Biochemist: The target is the bacteriophage SP-beta YorD domain-containing protein from *Paenibacillus*, or possibly one domain of it.

Target sequence: MDLYLAIKHIFPSVQVDKDFVLLDKSDGKGPYIAVWNLDAPRPTEEELQAAWEACLEAEANKPPAEPDELEQLRKELADTKAALEDANGKLKTAGEETTNVQLALAEMYEQLLALKEGNPNG

Starting binder sequence: SVVRALRYLIRVLREMIAAPPSPRMSPEEERAYRLIEELLREVTDPDEREIAQEIREIFLEILRMWAEAQ

Folding the sequences together gives this model.
Amino acid sequence: MDLYLAIKHIFPSVQVDKDFVLLDKSDGKGPYIAVWNLDAPRPTEEELQAAWEACLEAEANKPPAEPDELEQLRKELADTKAALEDANGKLKTAGEETTNVQLALAEMYEQLLALKEGNPNG
Amino acid sequence: SVVRALRYLIRVLREMIAAPPSPRMSPEEERAYRLIEELLREVTDPDEREIAQEIREIFLEILRMWAEAQ
């Protein structure tokens, strides 16, 4: 659940760091509401969960992502590609397997072709 | 949504890179590849398409890397 988006769904005009403050203890449990300055009652966990589910439904029907979301995804991809290049470099030092590589690649390519033809739901 | 689908796919890529090379895709990885192809057929936004195309290229490069490791 994205706590910020759930709160914004309930109160569209609310300002983070003015009307409420979210903190994250870096314990893997995610953010929580540390401060609530709005006159309205603090949302219950059930209300936040329902708002989050409404956000997911609205997301499915909304126009293309905002530019900052796309920029985040692009950064994540760049980091992923760097990780792949590092992993690939380590594997290239085992360079005796050229023939086996071609045979294994052909097998994987046939698996990909089967998936691409669009009938794997069976 | 397209953004959630793209973020899910990036997570799958990271998990594939962290995992030991495999001679075969798992069921989840197969579903992920089908989703990539679906997005490239259905999504019209140029920026979202560019991201999906890059994901596809990385996915195939991981499979190539896995094949070389066999």

All structures and binding effects discussed here are computed predictions, not measurements. The first mutant is V3A/E15R, with both mutations on the binder's first helix. V3 lightly touches the target's E69 and L73, while E15 has no steady contact. What happens?

Structural biologist: This mutant is predicted to bind far better, so both mutations are carried forward. A3 still makes only light contacts, now with A65 as well, and R15 has no steady partner. Elsewhere, the binder's R7 gains a salt bridge with E69, which may help, but the contacts don't show which mutation matters more.

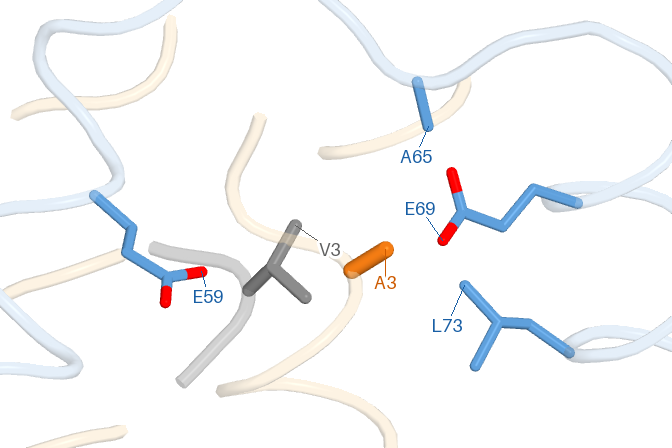
V3A in close-up, with the old side chain in gray, the new one in orange and the target's E59, A65, E69 and L73 in blue. Here and below, any dashes link polar atoms that lie close in one sampled model; a bond that most other predictions lack is treated as absent in the text.

Biochemist: Next is R4L/S22R. R4, on the first helix, forms a salt bridge with the target's E59. S22, in the loop after that helix, touches nothing steadily. What does trading a charge for a leucine do at position 4?

Structural biologist: The mutant is expected to enhance affinity, and both mutations join the current lead. L4 gives up the salt bridge but packs against L5, W52, C55 and E59. R22 lightly touches D27 and G28, and the binder's S1 gains backbone hydrogen bonds with A60 and K62. A likely reason is that leucine suits the greasy surface of L5 and W52, though S22R could contribute.

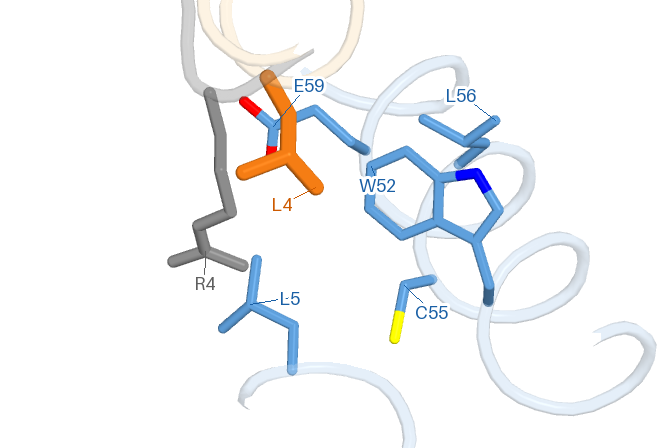
R4L beside the target's L5, W52, C55, L56 and E59.

Biochemist: Now I10R/E61Q. I10, on the first helix, packs against the target's E76 and L77. E61, on the third helix, packs against L84. Could an arginine exploit E76?

Structural biologist: It does pair with E76, yet the mutant is predicted to bind worse, and the current lead stays. R10 keeps both of I10's contacts and adds the salt bridge, but R7 loses its own salt bridge with the same glutamate. Q61 still packs against L84. Perhaps one charge pair merely replaces another, while a nonpolar side chain beside L77 is lost.

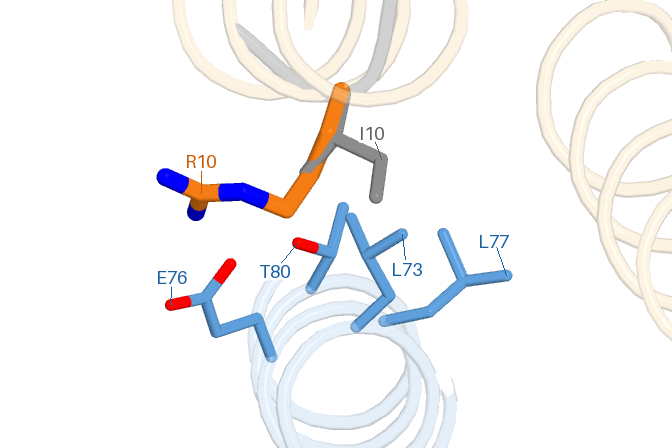
I10R beside the target's L73, E76, L77 and T80.

Biochemist: In A5P/D47G, A5 on the first helix lightly touches the target's L56. D47 on the third helix packs against L70 and forms a salt bridge with R74. Does the interface need that charge?

Structural biologist: The mutant is predicted to bind about as well as the current lead, which is kept. P5 packs more fully on L56, while G47 only grazes L70 and R74. The binder's E50 still pairs with R74, which may cushion the loss of D47's charge.

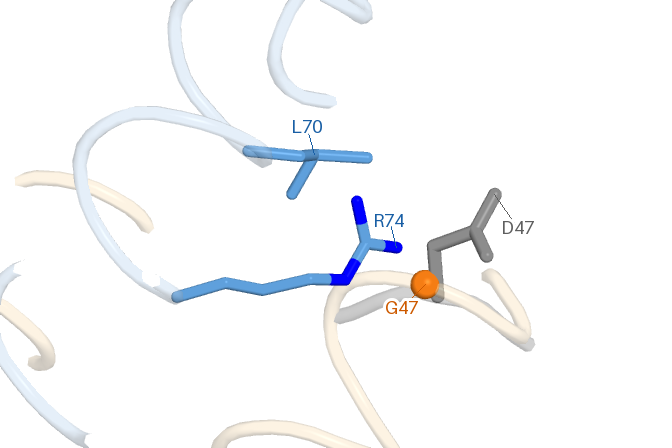
D47G beside the target's L70 and R74.

Biochemist: R15E/R31H changes two basic residues. R15, on the first helix, now packs against the target's G30 in the current lead. R31, on the second helix, lightly touches E45 and Q49. How does the mutant fare?

Structural biologist: A large drop in affinity is expected, so neither mutation is kept. E15 and H31 both lack steady contacts. The binder's S1 loses its backbone hydrogen bond with A60, and E28 loses its hydrogen bond to the backbone of M1. Less positive charge near the target's acidic D24, D27 and E45 is a plausible cause, but the two mutations can't be separated.

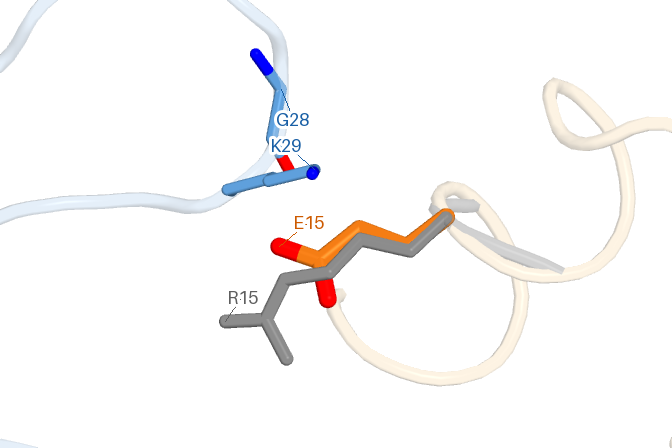
R15E near the target's G28 and K29, with the old binder laid onto the new pose.

Biochemist: R15K/A19S keeps the positive charge at 15. R15 packs against the target's G30, and A19, in the loop after the first helix, brushes G28. Is lysine an adequate stand-in?

Structural biologist: This mutant is predicted to bind worse, leaving the current lead in place. K15 forms a salt bridge with D24 but no longer packs against G30, and S19 touches G28 as lightly as A19 did. S1 also shifts its packing from K62 to A65. With a new salt bridge present, the contacts don't clearly explain the loss.

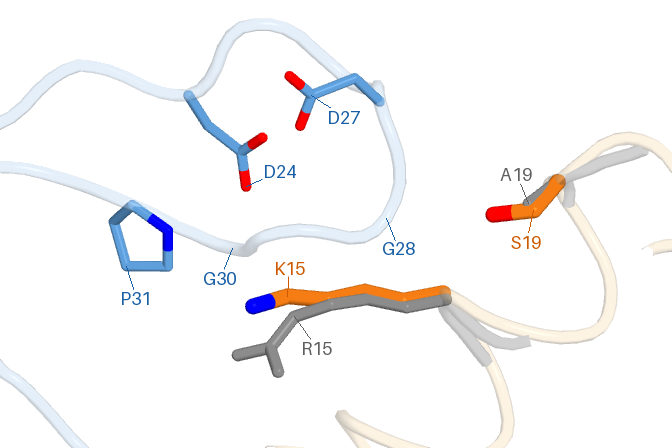
R15K and A19S beside the target's D24, D27, G28, G30 and P31.

Biochemist: L4T/M65L returns to position 4, where L4 packs against the target's L5, W52, C55 and E59. M65, near the end of the third helix, packs against L84, A87, N88 and L91. What do these smaller or differently shaped side chains do?

Structural biologist: The mutant is expected to reduce affinity greatly, and the current lead stands. T4 has no steady contact, L65 keeps only L84 and N88, and the whole pose shifts. S1 loses its backbone hydrogen bonds with E59, A60 and K62. Threonine is smaller and more polar than leucine, so it probably fills the greasy site poorly, but M65L may share the blame.

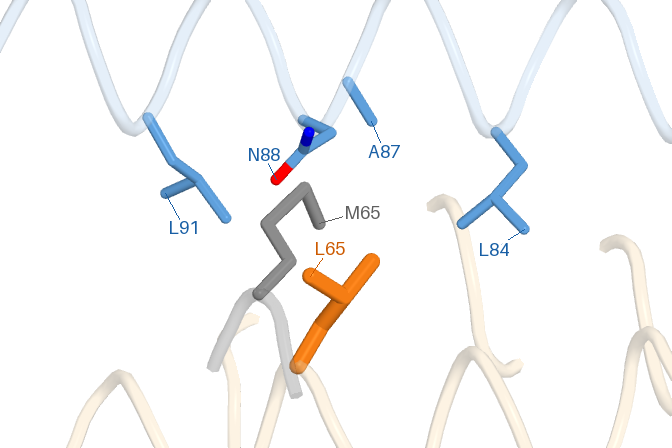
M65L beside the target's L84, A87, N88 and L91.

Biochemist: S1Y/L13N alters the binder's first residue and its first helix. S1 makes backbone-to-backbone hydrogen bonds with the target's E59, A60, K62 and P63, and packs against K62 and P64. L13 packs against T80. Can a large aromatic ring take the place of serine?

Structural biologist: Affinity is predicted to fall sharply, so both mutations are dropped. Y1 keeps only the backbone hydrogen bond with E59, and N13 barely reaches T80. Contacts from I55 to L77 and from I62 to L84 also disappear. Tyrosine's bulk may disturb the backbone pairing, while asparagine puts a polar group where leucine packed; the mutant can't apportion the damage.

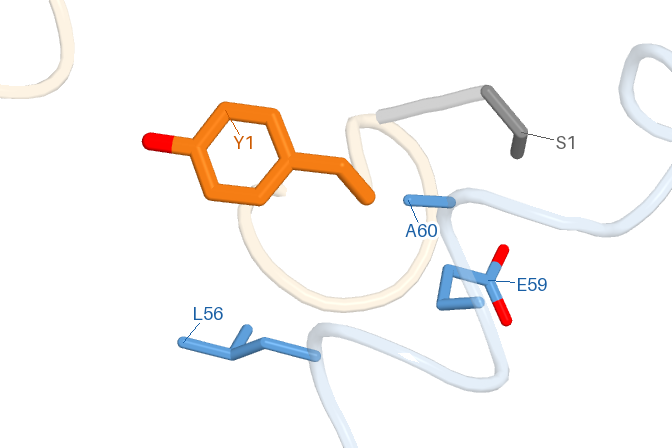
S1Y near the target's L56, E59 and A60, with the old binder laid onto the new pose.

Biochemist: I58T/E61Q tests two neighbors on the third helix. I58 packs against the target's L77, and E61 against L84. How much do they matter?

Structural biologist: Little, by this prediction: the mutant is modelled as binding about equally well, and the current lead is retained. T58 lightly touches L77, K81 and L84, while Q61 just grazes L84. These spots may contribute modestly, since weaker packing at both brings no clear penalty.

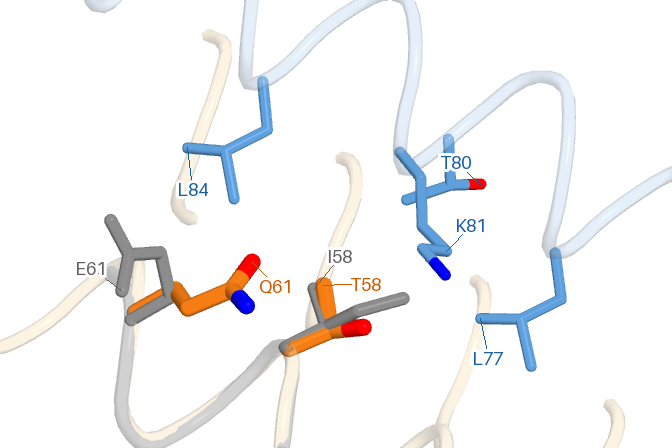
I58T and E61Q beside the target's L77, T80, K81 and L84.

Biochemist: E48Y/E50M removes two acids from the third helix. E48 packs against the target's P64 and A65 and hydrogen-bonds to the backbone of A65. E50 forms a salt bridge with R74. What replaces those interactions?

Structural biologist: Not enough, it seems: the mutant is predicted to bind far worse, and the current lead remains. Y48 packs against L70 and L73 in a shifted pose, and M50 has no steady contact. S1's backbone hydrogen bonds with E59, A60 and K62 vanish too. Methionine can't replace E50's charge opposite R74, but either mutation could be behind the shift.

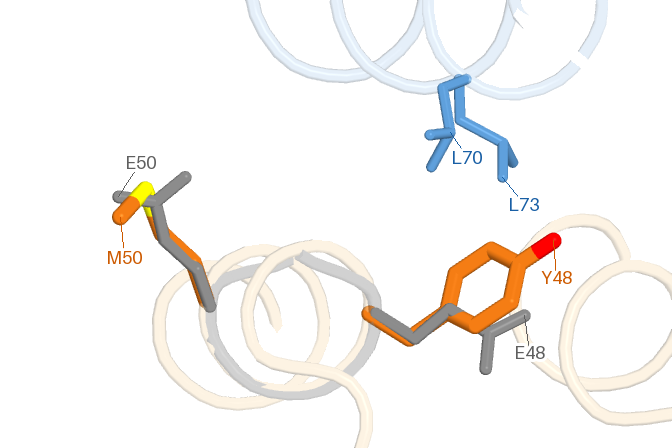
E48Y and E50M near the target's L70 and L73, with the old binder laid onto the new pose.

Biochemist: In L6K/I55V, L6 on the first helix packs against the target's L73, and I55 on the third helix packs against L77. Do a lysine and a slightly smaller valine hold those contacts?

Structural biologist: They do, yet the mutant is expected to reduce affinity, so the lead is unchanged. K6 still packs against L73 and V55 against L77, and S1 gains a hydrogen bond to E59. The contact list doesn't account for the loss; a charged lysine beside a leucine is one possible cost.

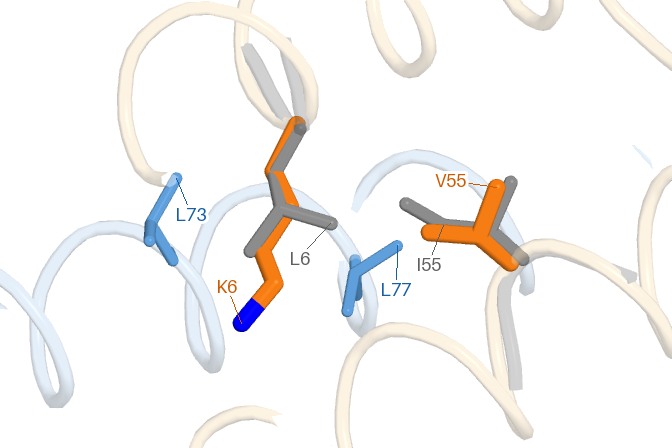
L6K and I55V beside the target's L73 and L77.

Biochemist: I10R comes back with a different partner, E29D. I10 packs against the target's E76 and L77, while E29, on the second helix, barely touches G28. Does the new pairing change the picture?

Structural biologist: No, the prediction is again for worse binding, and neither mutation is adopted. R10 packs against E76 and L77 but forms no salt bridge this time, and R7 again loses its own with E76. D29 has no steady contact. Two poor results with different partners make I10R the likelier culprit, consistent with a preference for a nonpolar residue beside L77.

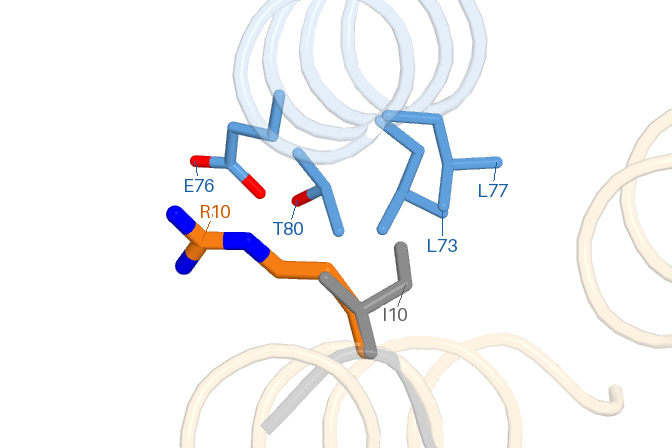
I10R, paired here with E29D, beside the target's L73, E76, L77 and T80.

Biochemist: R14H/I51W touches both main helices. R14, on the first, hydrogen-bonds to T80 and to the backbone of E76, and packs against D79 and T80. I51, on the third, packs against the target's L73 and R74. Is there room for these rings?

Structural biologist: The mutant is predicted to bind far worse, and the current lead carries on. The model can't place this binder reliably, so its new contacts shouldn't be read. Tryptophan is much bulkier than isoleucine and may not fit, but R14H changes too, so the cause stays open.

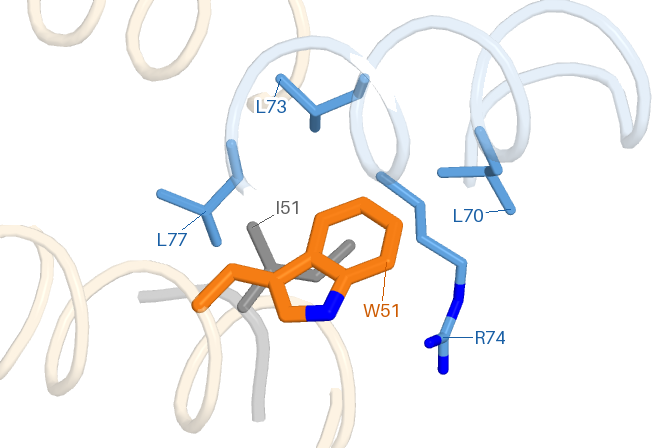
I51W beside the target's L70, L73, R74 and L77.

Biochemist: L35Q/I62T makes two nonpolar positions polar. L35, on the second helix, packs against the target's L56, and I62, on the third, against L84. What is the effect?

Structural biologist: Weaker binding is predicted, so both original residues stay. Q35 and T62 merely graze the leucines their predecessors packed against, and I17 loses contact with T80. Polar side chains are probably poorer partners for leucine, though the mutant doesn't show which change costs more.

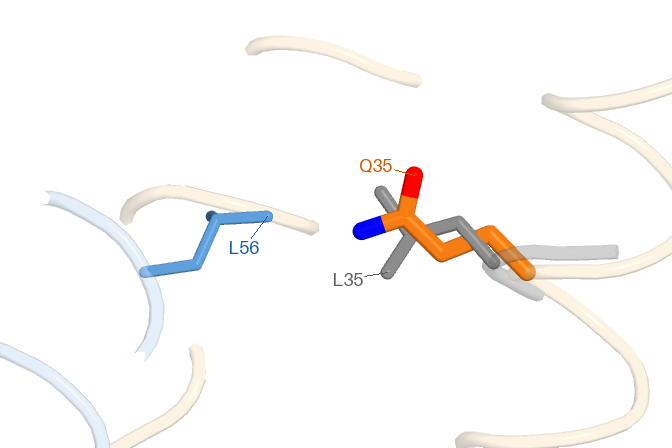
L35Q beside the target's L56.

Biochemist: I17V/I55L makes subtler changes. I17, on the first helix, packs against the target's T80, A83 and L84; I55, on the third, packs against L77. All the side chains involved are nonpolar. Does shape matter?

Structural biologist: It may, because the mutant is predicted to bind worse and the current lead holds. V17 keeps A83 and L84 but loses T80, while L55 still packs against L77. L13 also loses T80. Valine's smaller size could explain the contact lost at 17, but I55L can't be excluded.

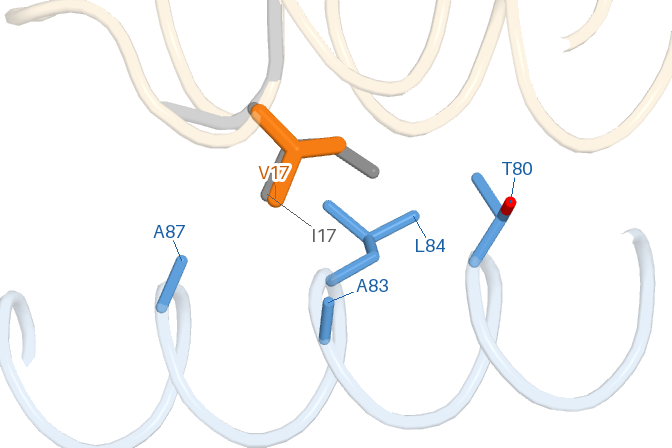
I17V beside the target's T80, A83, L84 and A87.

Biochemist: R14H/I17M revisits two first-helix positions. R14 hydrogen-bonds to T80 and to the backbone of E76, and packs against the target's D79 and T80. I17 packs against T80, A83 and L84. How do histidine and methionine compare?

Structural biologist: The mutant is expected to reduce affinity, so neither is taken up. H14 keeps its T80 contacts but loses E76 and D79, and M17 loses T80. Histidine is shorter than arginine and usually less charged, which may weaken its hold near D79, though I17M could also contribute.

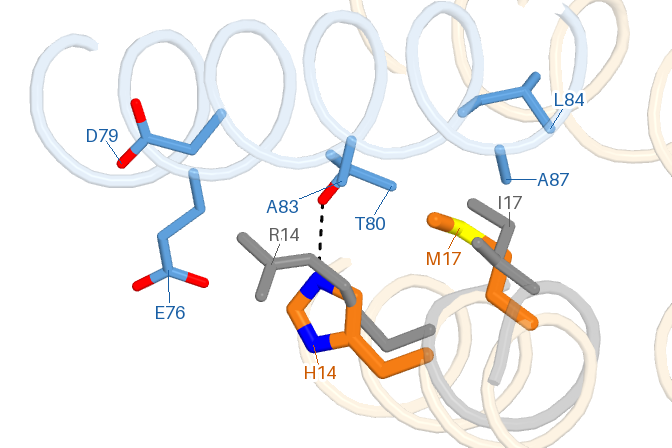
R14H and I17M beside the target's E76, D79, T80, A83, L84 and A87.

Biochemist: Y8D/R15A also changes the first helix. Y8 hydrogen-bonds to the backbone of M1 and packs against the target's M1, D2 and W52. R15 packs against G30. What becomes of these contacts?

Structural biologist: Both sets are lost, and the mutant is predicted to bind far worse, leaving the lead as it was. Neither D8 nor A15 has a steady contact, the pose shifts, and S1 loses its backbone hydrogen bonds with E59, A60 and K62. Aspartate lacks tyrosine's aromatic ring and adds a negative charge near D2, a plausible source of trouble, with R15A a possible second one.

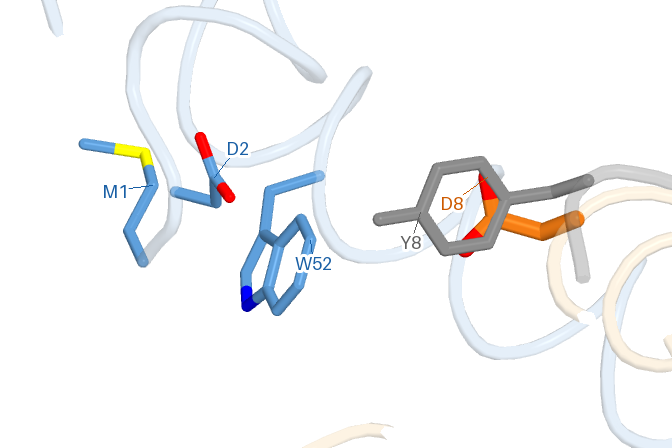
Y8D beside the target's M1, D2 and W52.

Biochemist: Which design comes out on top overall?

Structural biologist: The R4L/S22R mutant, built on V3A/E15R. It carries all four mutations and is predicted to bind far better than the starting design.

Final binder sequence: SVALALRYLIRVLRRMIAAPPRPRMSPEEERAYRLIEELLREVTDPDEREIAQEIREIFLEILRMWAEAQ

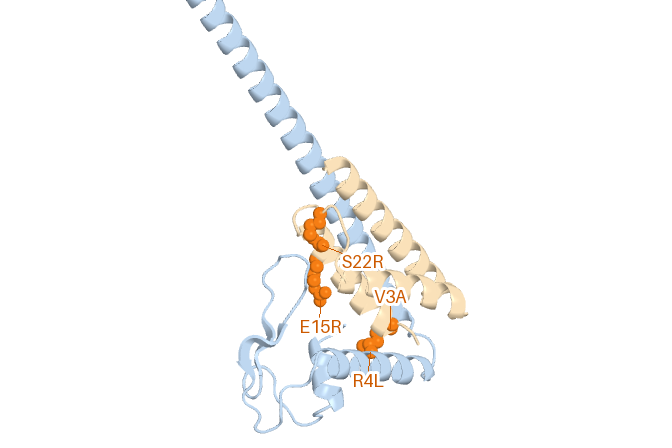
The whole final complex, with the target in pale blue, the binder in pale orange and the side chains that differ from the start as orange spheres.

Biochemist: So what does this target want from a binder?

Structural biologist: The predictions favor a nonpolar stripe on the first and third helices, facing the target's L73, L77, L84 and L91. I10 is the best-supported part, since arginine does worse there with two different partners. Isoleucine at 17 and 55 also looks preferable to the close relatives tried, and L6, L13, I51, I62 and M65 are best left alone, although every test of them was paired. Leucine at 4 and tyrosine at 8 suit the patch around W52, and L35 covers L56.

Biochemist: And the polar positions?

Structural biologist: They favor arginine at 15: glutamate, lysine and alanine all fare worse there, each alongside another mutation. R14 is preferred over histidine, E48 and E50 are worth keeping near A65 and R74, and a small S1 appears to suit the backbone pairing. Positions 5, 47, 58 and 61 seem more tolerant in the combinations tried. The main things to avoid are polar or charged replacements in the nonpolar stripe, acids at 8 or 15, and bulk at position 1.